# Side-chain swaps in a nanobody against a YlxR family protein

The target, a YlxR family protein from Tomitella: MARFGTEARHRSGSSVAPVRTCVGCRGRGFRTDLLRVVSRPAQESKAGVSAPQDAVAASVVPDPRRRLPGRGAWIHPSWECVHAAERRRAFARALRVRGNPDTRPLAEYMAQIAPVRGGADGR

The starting binder, a 117-residue nanobody: QVQLQESGGGLVQPGGSLRLSCAASGFTFDIAAYRWYRQAPGEEREFVAFIIPSNGKTNYADSVKGRFTISRDNGKNTLYLQMNSLKPEDTAVYFCVAVLVSGPPSWGQGTQVTVSS

Predicted starting complex, target first:
């Protein structure tokens, strides 16, 4: 007999997939099915050049590799959930930022990965 | 609040080239990406290409890589699709699409491309 019977079960060996709430639809999902987003702090405007609505606002930045520092929020990578989060101002609340953060970085990411729905009648 | 109008479609022989244009107007600051889609008769719409205005990043469907090029005119809100080495299976109505930061995408009315001898 080896030096002792093993207590090799020092961990159950279980891997628990974390569950998160989508800030758009409020549905729960495994972290592997959700996109992490973080805030990027506002930058001061340069020399009088500004877009009216997004001047000085913080940004919502996608973090698909989960490497960016700071407080994160989780969202289904679907337009339905992104727009719901915008309508409810959920990004500001979840990321603890003031005002209405700029979601352009998230929209640009979504535009690369998600199908586009909606109908032109093709004529 | 974005309007799109395609042009440049037509009849072309196999192996030929065609350049589509898409003029965007209205609140164009809200555009996060431009896309081209196409729809052949009796088929679902198919993604063709996208371009991200802020950084110029592009991507293409595998079926058109190396033959089609999406681009924009700096300073003008005009999107292009250069189509080279055209094949009969490229026959479709081509749609310009603006993916918006805020709200549903805007679609153009489409322009017909027919590749036939």
């Amino acid at each position: 007999m080896a030096r002792f019977g093993t207590e090799a079960r020092h961990r159950s060996g279980s891997s628990v997939a974390p569950v998160r709430t989508c800030v758009g639809c409020r549905g729960r999902g495994f972290r592997t099915d959700l996109l992490r987003v973080v805030s990027r702090p506002a930058q001061e405007s340069k020399a009088g050049v500004s877009a009216p609505q997004d001047a000085v606002a913080a940004s919502v930045v996608p973090d698909p590799r989960r490497r960016l520092p700071g407080r994160g929020a989780w969202i289904h990578p679907s337009w339905e959930c992104v727009h719901a989060a915008e309508r409810r101002r959920a990004f500001a609340r979840a990321l603890r930022v003031r005002g209405n953060p700029d979601t352009r970085p998230l929209a640009e990411y979504m535009a690369q990965i998600a199908p586009v729905r909606g109908g032109a009648d093709g004529r | 609040q974005v309007q799109l109008q395609e042009s440049g479609g037509g009849l072309v022989q196999p192996g030929g080239s065609l350049r589509l244009s898409c003029a965007a107007s209205g609140f164009t600051f809200d555009i996060a990406a431009y896309r081209w889609y196409r729809q052949a008769p009796g088929e679902e719409r198919e993604f063709v290409a996208f371009i991200i205005p802020s950084n110029g990043k592009t991507n293409y469907a595998d079926s058109v890589k190396g033959r089609f090029t999406i681009s924009r005119d700096n300073g003008k809100n005009t999107l292009y699709l250069q189509m080279n080495s055209l094949k009969p299976e490229d026959t479709a109505v081509y749609f310009c699409v603006a993916v918006l930061v805020s709200g549903p995408p805007s679609w153009g009315q489409g322009t017909q491309v027919t590749v036939s001898s």

Numbering runs sequentially along each chain and follows no antibody scheme. All structures and outcomes were computed, and none was tested by experiment.

The site combined a helical surface, including target Trp79, His83 and the stretch from Arg104 to Gln112, with a loop around target Val116. The nanobody's CDR1 loop reached from target Arg104 to Val116, CDR2 met target Glu108 and Gln112, and CDR3 lay against target Trp79, His83 and Ala107. Framework residues Tyr37, Arg45 and Trp107 held the target's loop.

## 1. Ile31 to Leu, Lys57 to Arg

With Ile31 swapped to Leu and Lys57 to Arg, predicted affinity was far lower than at the start. Ile31 had hydrogen-bonded through its backbone to target Arg104, while Lys57 had bonded to and rested against target Gln112. Both swaps were conservative, yet the design could not be placed reliably, leaving the loss unexplained.

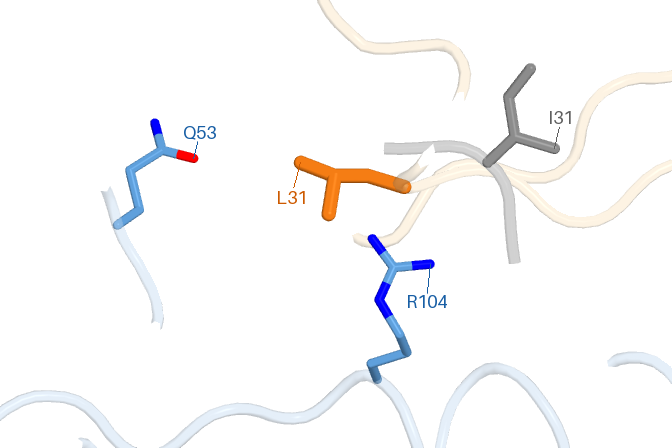
Ile31 to Leu is overlaid on the earlier pose, with the old side chain gray, the new one orange, and target Gln53 and Arg104 blue. These views use one predicted model apiece and draw its polar contacts as dashes; the text goes by what most predictions agree on, which may be fewer bonds.

## 2. Ile52 to Gln, Val99 to Ser

Swapping Ile52 to Gln and Val99 to Ser was predicted to be strongly deleterious. Ile52 had lain against target Glu108 and Gln112, and Val99 against target Trp79 and Ala111. No dependable pose emerged, perhaps because polar side chains replaced hydrophobic packing.

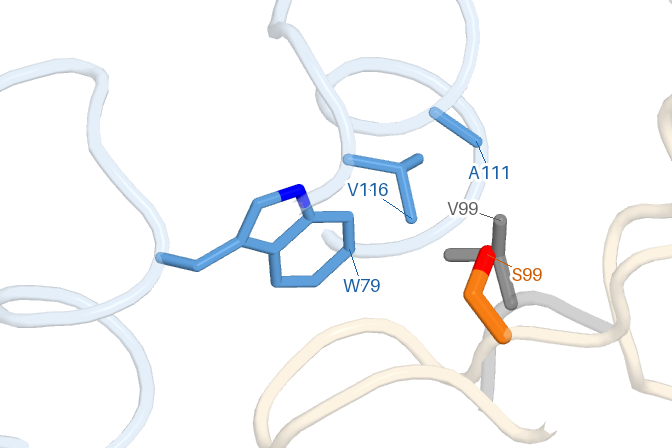
Val99 to Ser is overlaid on the earlier pose beside target Trp79, Ala111 and Val116.

## 3. Phe29 to Val, Ala32 to Thr

The design carrying Phe29 to Val and Ala32 to Thr scored far below the start. Phe29's backbone had bonded to target Arg104, and Ala32 had sat against target Ala107 and Glu108. Branched threonine may have crowded that helix, but the new arrangement was uncertain.

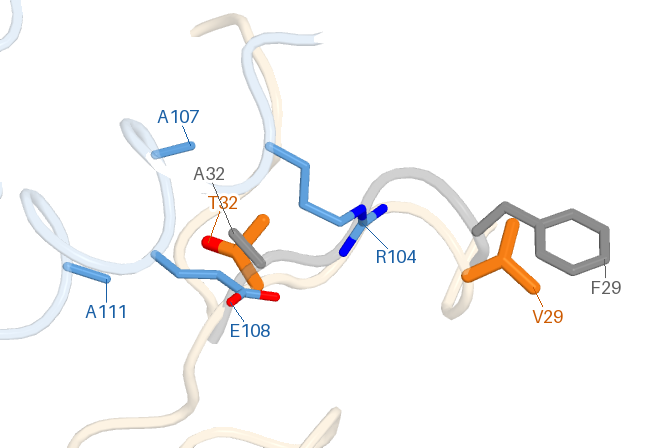
Ala32 to Thr and Phe29 to Val appear with target Arg104, Ala107 and Glu108.

## 4. Phe29 to Asp, Leu100 to Phe

Together, Phe29 to Asp and Leu100 to Phe were predicted to be neutral, so the start remained the running best. Asp29 kept the bond to target Arg104, as a backbone contact can with many side chains. Position 100 still only grazed target Trp79 and Ala107, while binder Val99 lost its packing against target Ala111.

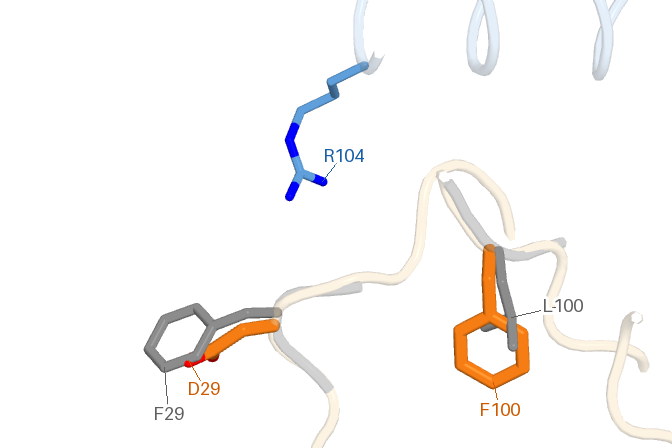
Phe29 to Asp and Leu100 to Phe appear with target Arg104.

## 5. Ala33 to Thr, Ser102 to Asn

Predicted affinity decreased sharply with Ala33 to Thr and Ser102 to Asn. The original residues had only brushed target Ala111 and Glu86, respectively, and the variant had no trustworthy pose. Such faint contacts do not explain the drop.

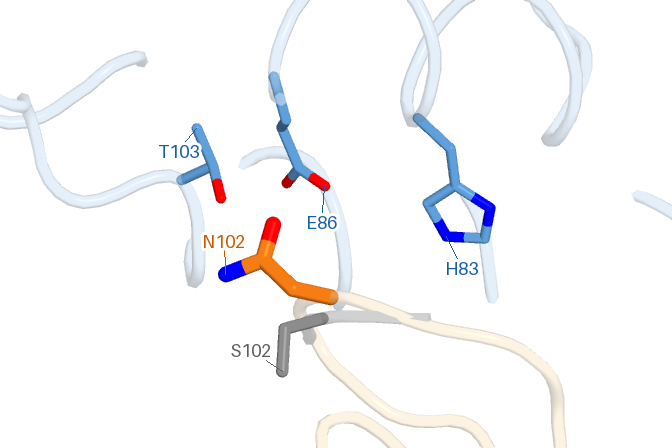
Ser102 to Asn is overlaid on the earlier pose near target His83, Glu86 and Thr103.

## 6. Ser102 to Lys, Gly103 to Phe

With Ser102 to Lys and Gly103 to Phe, the design was expected to be a stronger binder and became the running best. Lys102, like the serine, scarcely reached target Glu86. Phe103 skimmed target His83 without glycine's backbone hydrogen bond to it. Attraction between lysine and glutamate may have helped, but these contacts do not establish a cause.

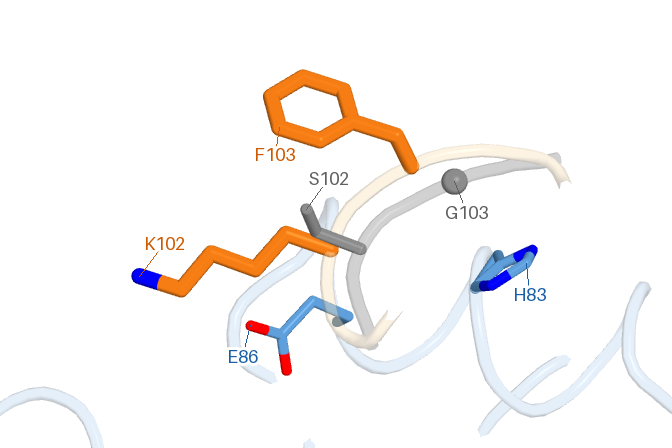
Gly103 to Phe and Ser102 to Lys appear with target His83 and Glu86.

## 7. Val99 to Ile, Pro104 to Gln

Combining Val99 to Ile with Pro104 to Gln gave a design that scored far below the running best. Val99 had contacted target Trp79 and Ala111, while Pro104 had hardly met target His83. The swaps added bulk and removed proline's backbone constraint, but without a reliable pose the cause stayed unclear.

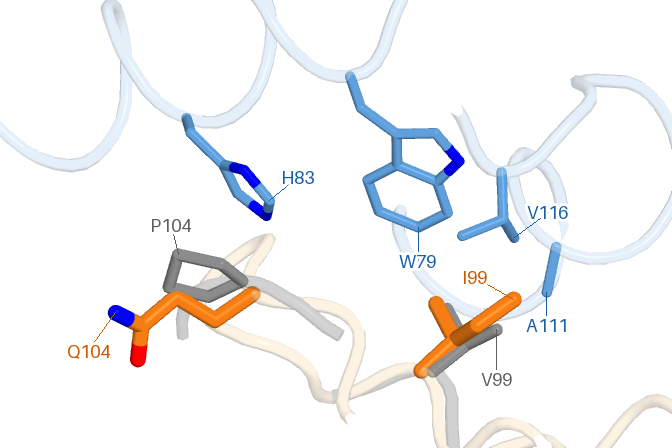
Val99 to Ile and Pro104 to Gln are overlaid on the earlier pose near target Trp79, His83 and Ala111.

## 8. Lys57 to Tyr, Val101 to Asn

A much weaker binder was expected from Lys57 to Tyr with Val101 to Asn. Lys57 had bonded to target Gln112, and Val101 had nestled against target Thr103, Arg104 and Ala107. The new placement was doubtful, and either a bulky ring at 57 or a polar amide at 101 could have been responsible.

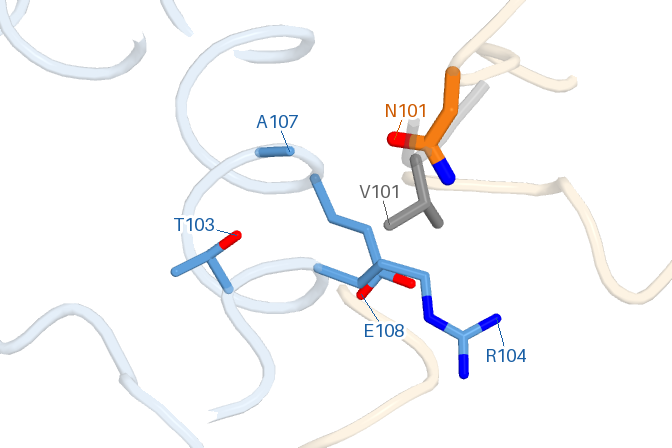
Val101 to Asn appears with target Thr103, Arg104 and Ala107.

## 9. Ala33 to Phe, Phe50 to Gln

For Ala33 to Phe with Phe50 to Gln, predicted affinity was much lower. Ala33 had lightly touched target Ala111, and Phe50 had leaned on target Gln112. No convincing complex resulted, possibly because the new ring lacked room or the old ring's packing was lost.

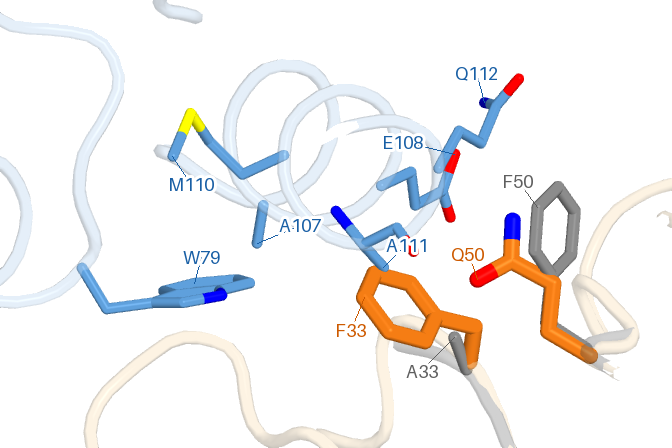
Ala33 to Phe and Phe50 to Gln are overlaid on the earlier pose near target Ala107, Ala111 and Gln112.

## 10. Arg35 to His, Phe50 to Leu

Predicted affinity increased with Arg35 to His and Phe50 to Leu, and both were carried forward. His35 kept the hydrogen bond to the backbone of target Ala111 and packed against that residue, giving up arginine's contacts with target Ala114 and Val116. Leu50 still met target Gln112, and binder Trp107 gained target Ala120. The smaller side chains may have let the surfaces settle together.

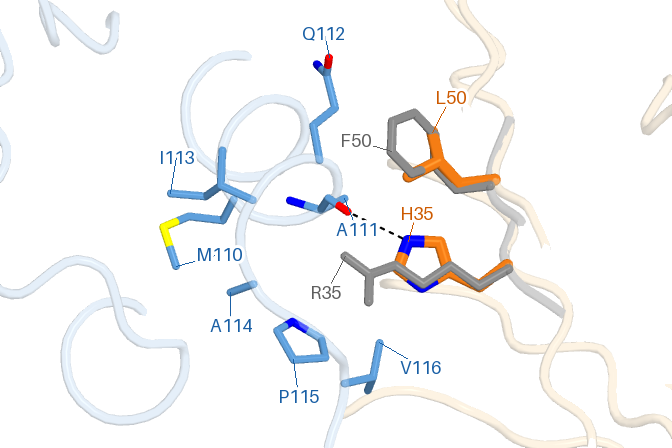
Arg35 to His and Phe50 to Leu appear with target Ala111, Gln112, Ala114 and Val116.

## 11. Val99 to Ile, Pro104 to Gln

Val99 to Ile and Pro104 to Gln were now predicted to be beneficial, giving a new running best. Ile99 kept target Trp79 and Ala111 and also reached target Val116, while Gln104 remained marginal at target His83. Binder Val101 lost target Ala107 but gained a backbone bond to target Thr103.

In this design, binder Lys102 packed against target Glu86 and formed a salt bridge with it. Binder Phe103 sat in a pocket of target Trp79, Val82, His83, Glu86, Phe91, Thr103, Leu106 and Ala107, its backbone bonded to His83. The same swaps had scored far below the running best in design 7, so their effect apparently depended on the changes at binder positions 35 and 50.

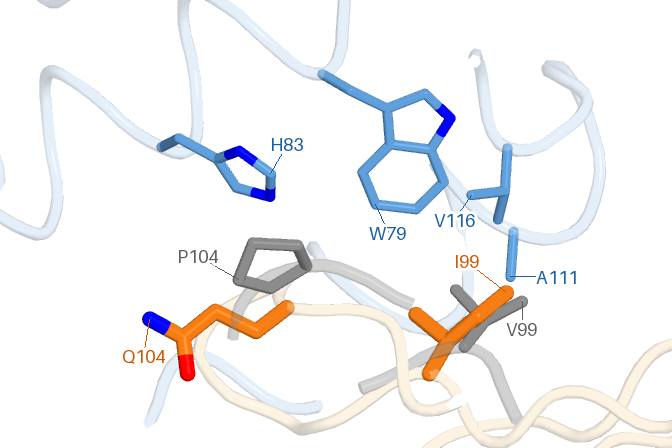
Val99 to Ile and Pro104 to Gln appear with target Trp79, His83, Ala111 and Val116.

## 12. Val101 to Asn, Phe103 to Arg

Swapping Val101 to Asn and Phe103 to Arg greatly decreased predicted affinity. Asn101 still bonded to target Thr103 and met target Arg104, but Arg103 left the pocket and merely grazed target His83. Binder Lys102 lost its salt bridge, and binder Tyr37 and Trp107 lost target Pro115 and Gly119, respectively. A charged side chain probably suited the largely hydrophobic pocket poorly.

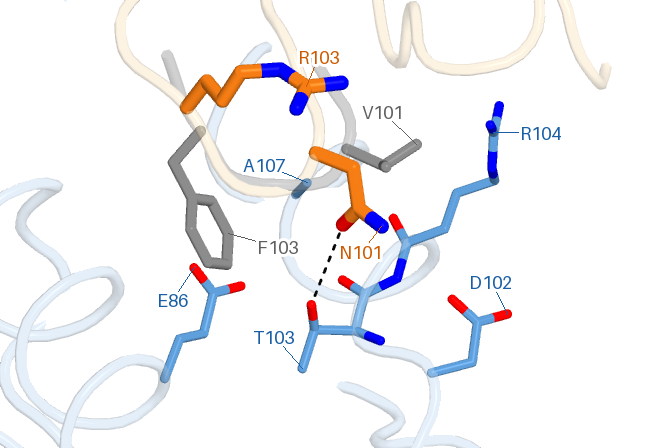
Phe103 to Arg and Val101 to Asn appear near target Glu86, Thr103 and Arg104, with the old binder overlaid on the new pose.

## 13. Val101 to Ile, Phe103 to Leu

The design with Val101 to Ile and Phe103 to Leu scored far below the running best. Ile101 stayed against target Arg104 but lost the bond to target Thr103. Leu103 kept the backbone bond to target His83 without the ring's packing, suggesting that hydrophobicity alone was not enough.

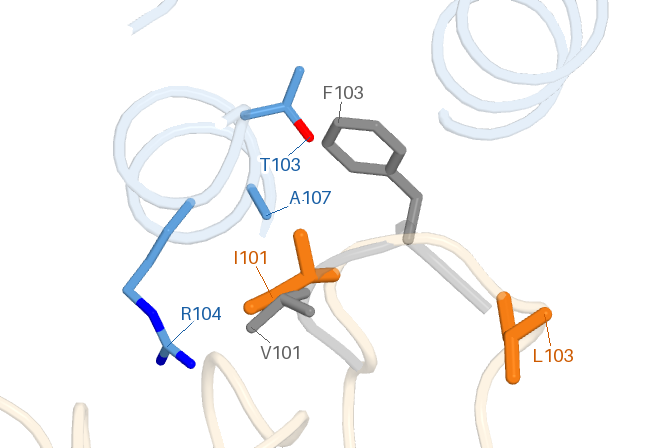
Phe103 to Leu and Val101 to Ile appear near target Thr103, Arg104 and Ala107, with the old binder overlaid on the new pose.

## 14. Ile31 to His, Phe103 to Ser

Ile31 to His with Phe103 to Ser was predicted to be highly deleterious. Ile31 had offered a backbone bond to target Arg104, and Phe103 had filled the pocket. Small, polar serine would probably leave that space empty, although the pose was too uncertain to show it.

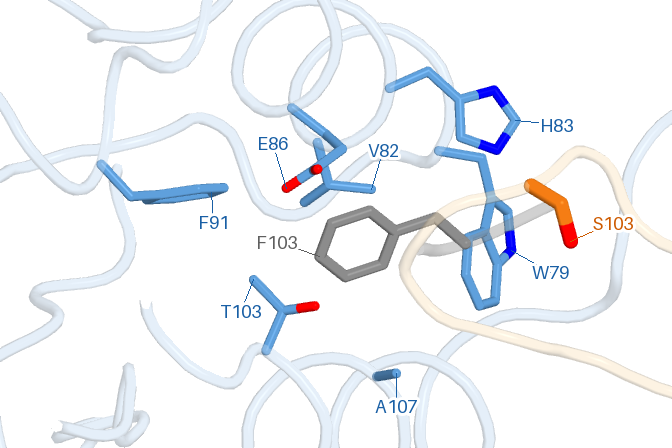
Phe103 to Ser is overlaid on the earlier pose among target Trp79, Val82, His83 and Phe91.

## 15. His35 to Arg, Phe103 to Arg

After His35 to Arg and Phe103 to Arg, predicted affinity was far lower. The swaps removed the rings that had packed against target Ala111 and within the pocket, and no reliable arrangement was found. This echoed design 12, though neither design isolated Arg103.

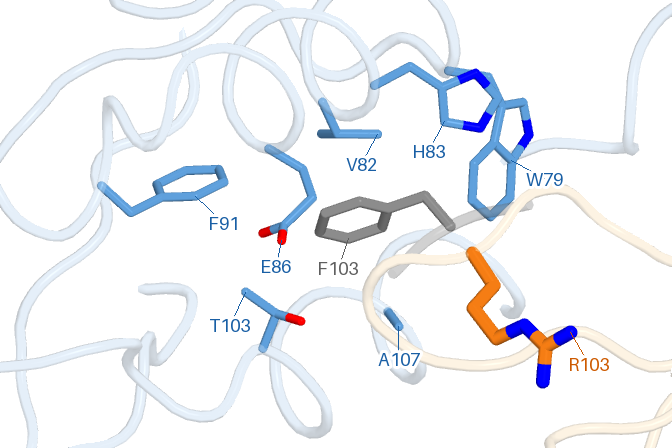
Phe103 to Arg is overlaid on the earlier pose among target Trp79, His83, Glu86 and Phe91.

## 16. Phe29 to Gln, Lys57 to Gln

Predicted affinity was about unchanged by Phe29 to Gln and Lys57 to Gln, and neither was kept. Gln29 preserved the backbone bond to target Arg104. Gln57 still hydrogen-bonded to target Gln112 without packing against it, suggesting that lysine's charge was dispensable.

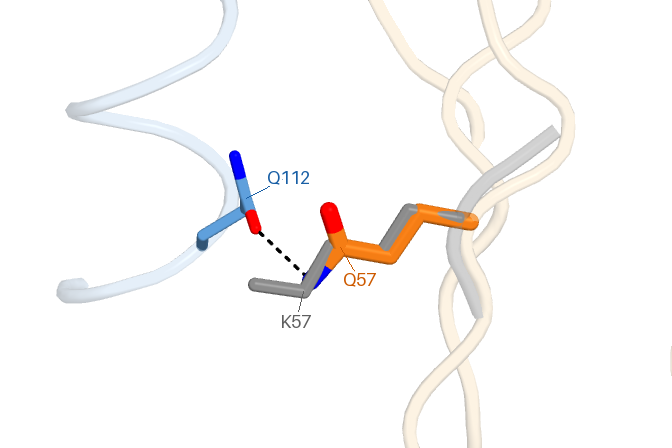
Lys57 to Gln appears with target Gln112.

## 17. Ser54 to Gly, Val101 to Ile

With Ser54 to Gly and Val101 to Ile, the design was expected to be a far weaker binder. Glycine lacks the hydroxyl that probably bonded to target Glu108, and isoleucine may have crowded target Thr103 and Arg104. The new contacts could not be determined with confidence.

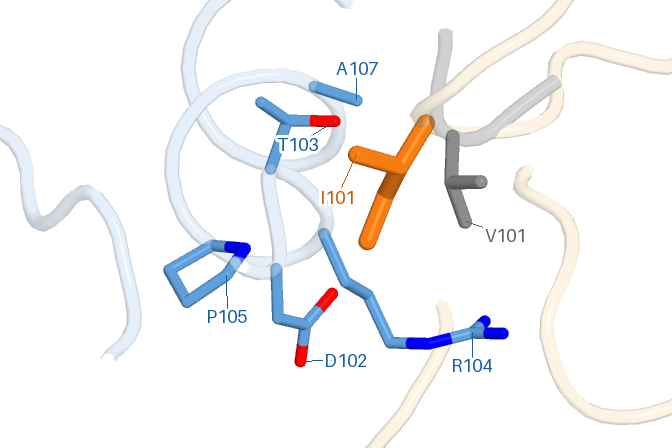
Val101 to Ile is overlaid on the earlier pose near target Thr103, Arg104 and Ala107.

## 18. Leu50 to Pro, Phe103 to Leu

Leu50 to Pro and Phe103 to Leu brought a steep decrease in predicted affinity. Leu50 had rested on target Gln112 and Phe103 in the pocket, but the variant lacked a credible pose. Proline may have distorted its strand, or leucine may have underfilled the pocket.

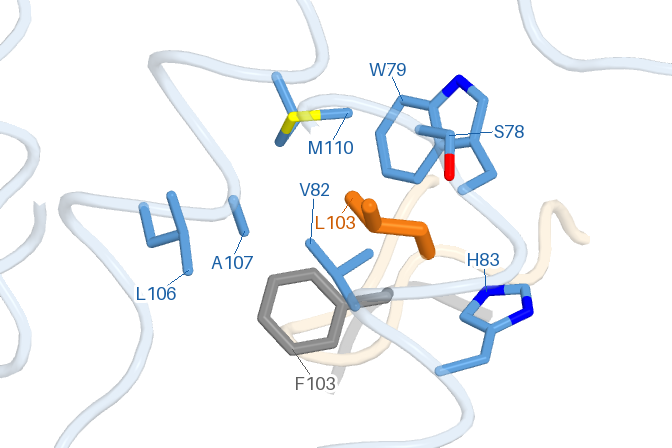
Phe103 to Leu is overlaid on the earlier pose among target Trp79, Val82, His83 and Leu106.

## 19. His35 to Arg, Val101 to Asn

Pairing His35 to Arg with Val101 to Asn was predicted to be severely deleterious. His35 had engaged target Ala111, and Val101 had met target Thr103 and Arg104. The placement became unreliable even with binder Phe103 present, so that ring alone seemed insufficient.

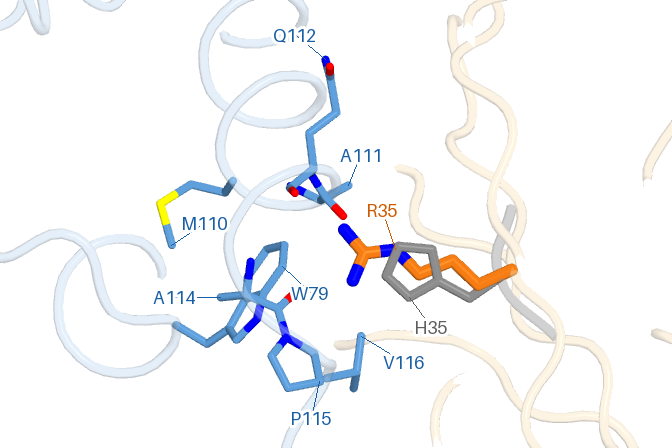
His35 to Arg is overlaid on the earlier pose near target Ala111, Ala114 and Val116.

## The overall best

Design 11 was the overall best, with predicted affinity far higher than the start and a confidently modelled interface. It carried Arg35 to His, Phe50 to Leu, Val99 to Ile, Ser102 to Lys, Gly103 to Phe and Pro104 to Gln.

Its sequence: QVQLQESGGGLVQPGGSLRLSCAASGFTFDIAAYHWYRQAPGEEREFVALIIPSNGKTNYADSVKGRFTISRDNGKNTLYLQMNSLKPEDTAVYFCVAILVKFQPSWGQGTQVTVSS

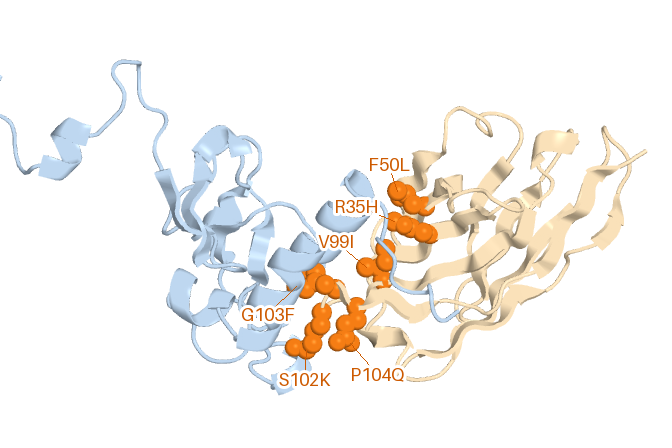
The final complex shows the target in pale blue and the binder in pale orange, with side chains changed from the start as orange spheres.

## What this target wants from a binder

The predictions favor a CDR3 with an aromatic Phe103 in the pocket between the target's helices, a positive Lys102 beside target Glu86, a compact Val101 against target Arg104, and a hydrophobic Ile99 spanning target Trp79, Ala111 and Val116. Ile99 with Gln104 was favored only once binder His35 and Leu50 lay against target Ala111 and Gln112.

Around this core, the favored interface keeps binder Ile52 packed on the helix, hydrogen-bonding side chains at 54 and 57 for target Glu108 and Gln112, and framework Tyr37 and Trp107 on the target's loop. Binder position 29, which made its contact through the backbone, tolerated Asp and Gln.

The predictions disfavor designs that replace binder Phe103 with Arg, Ser or Leu, put Asn or Ile at 101, enlarge Ala32 or Ala33, or make 52 and 99 polar. Because every swap came paired with another, these preferences remain inferences about combinations.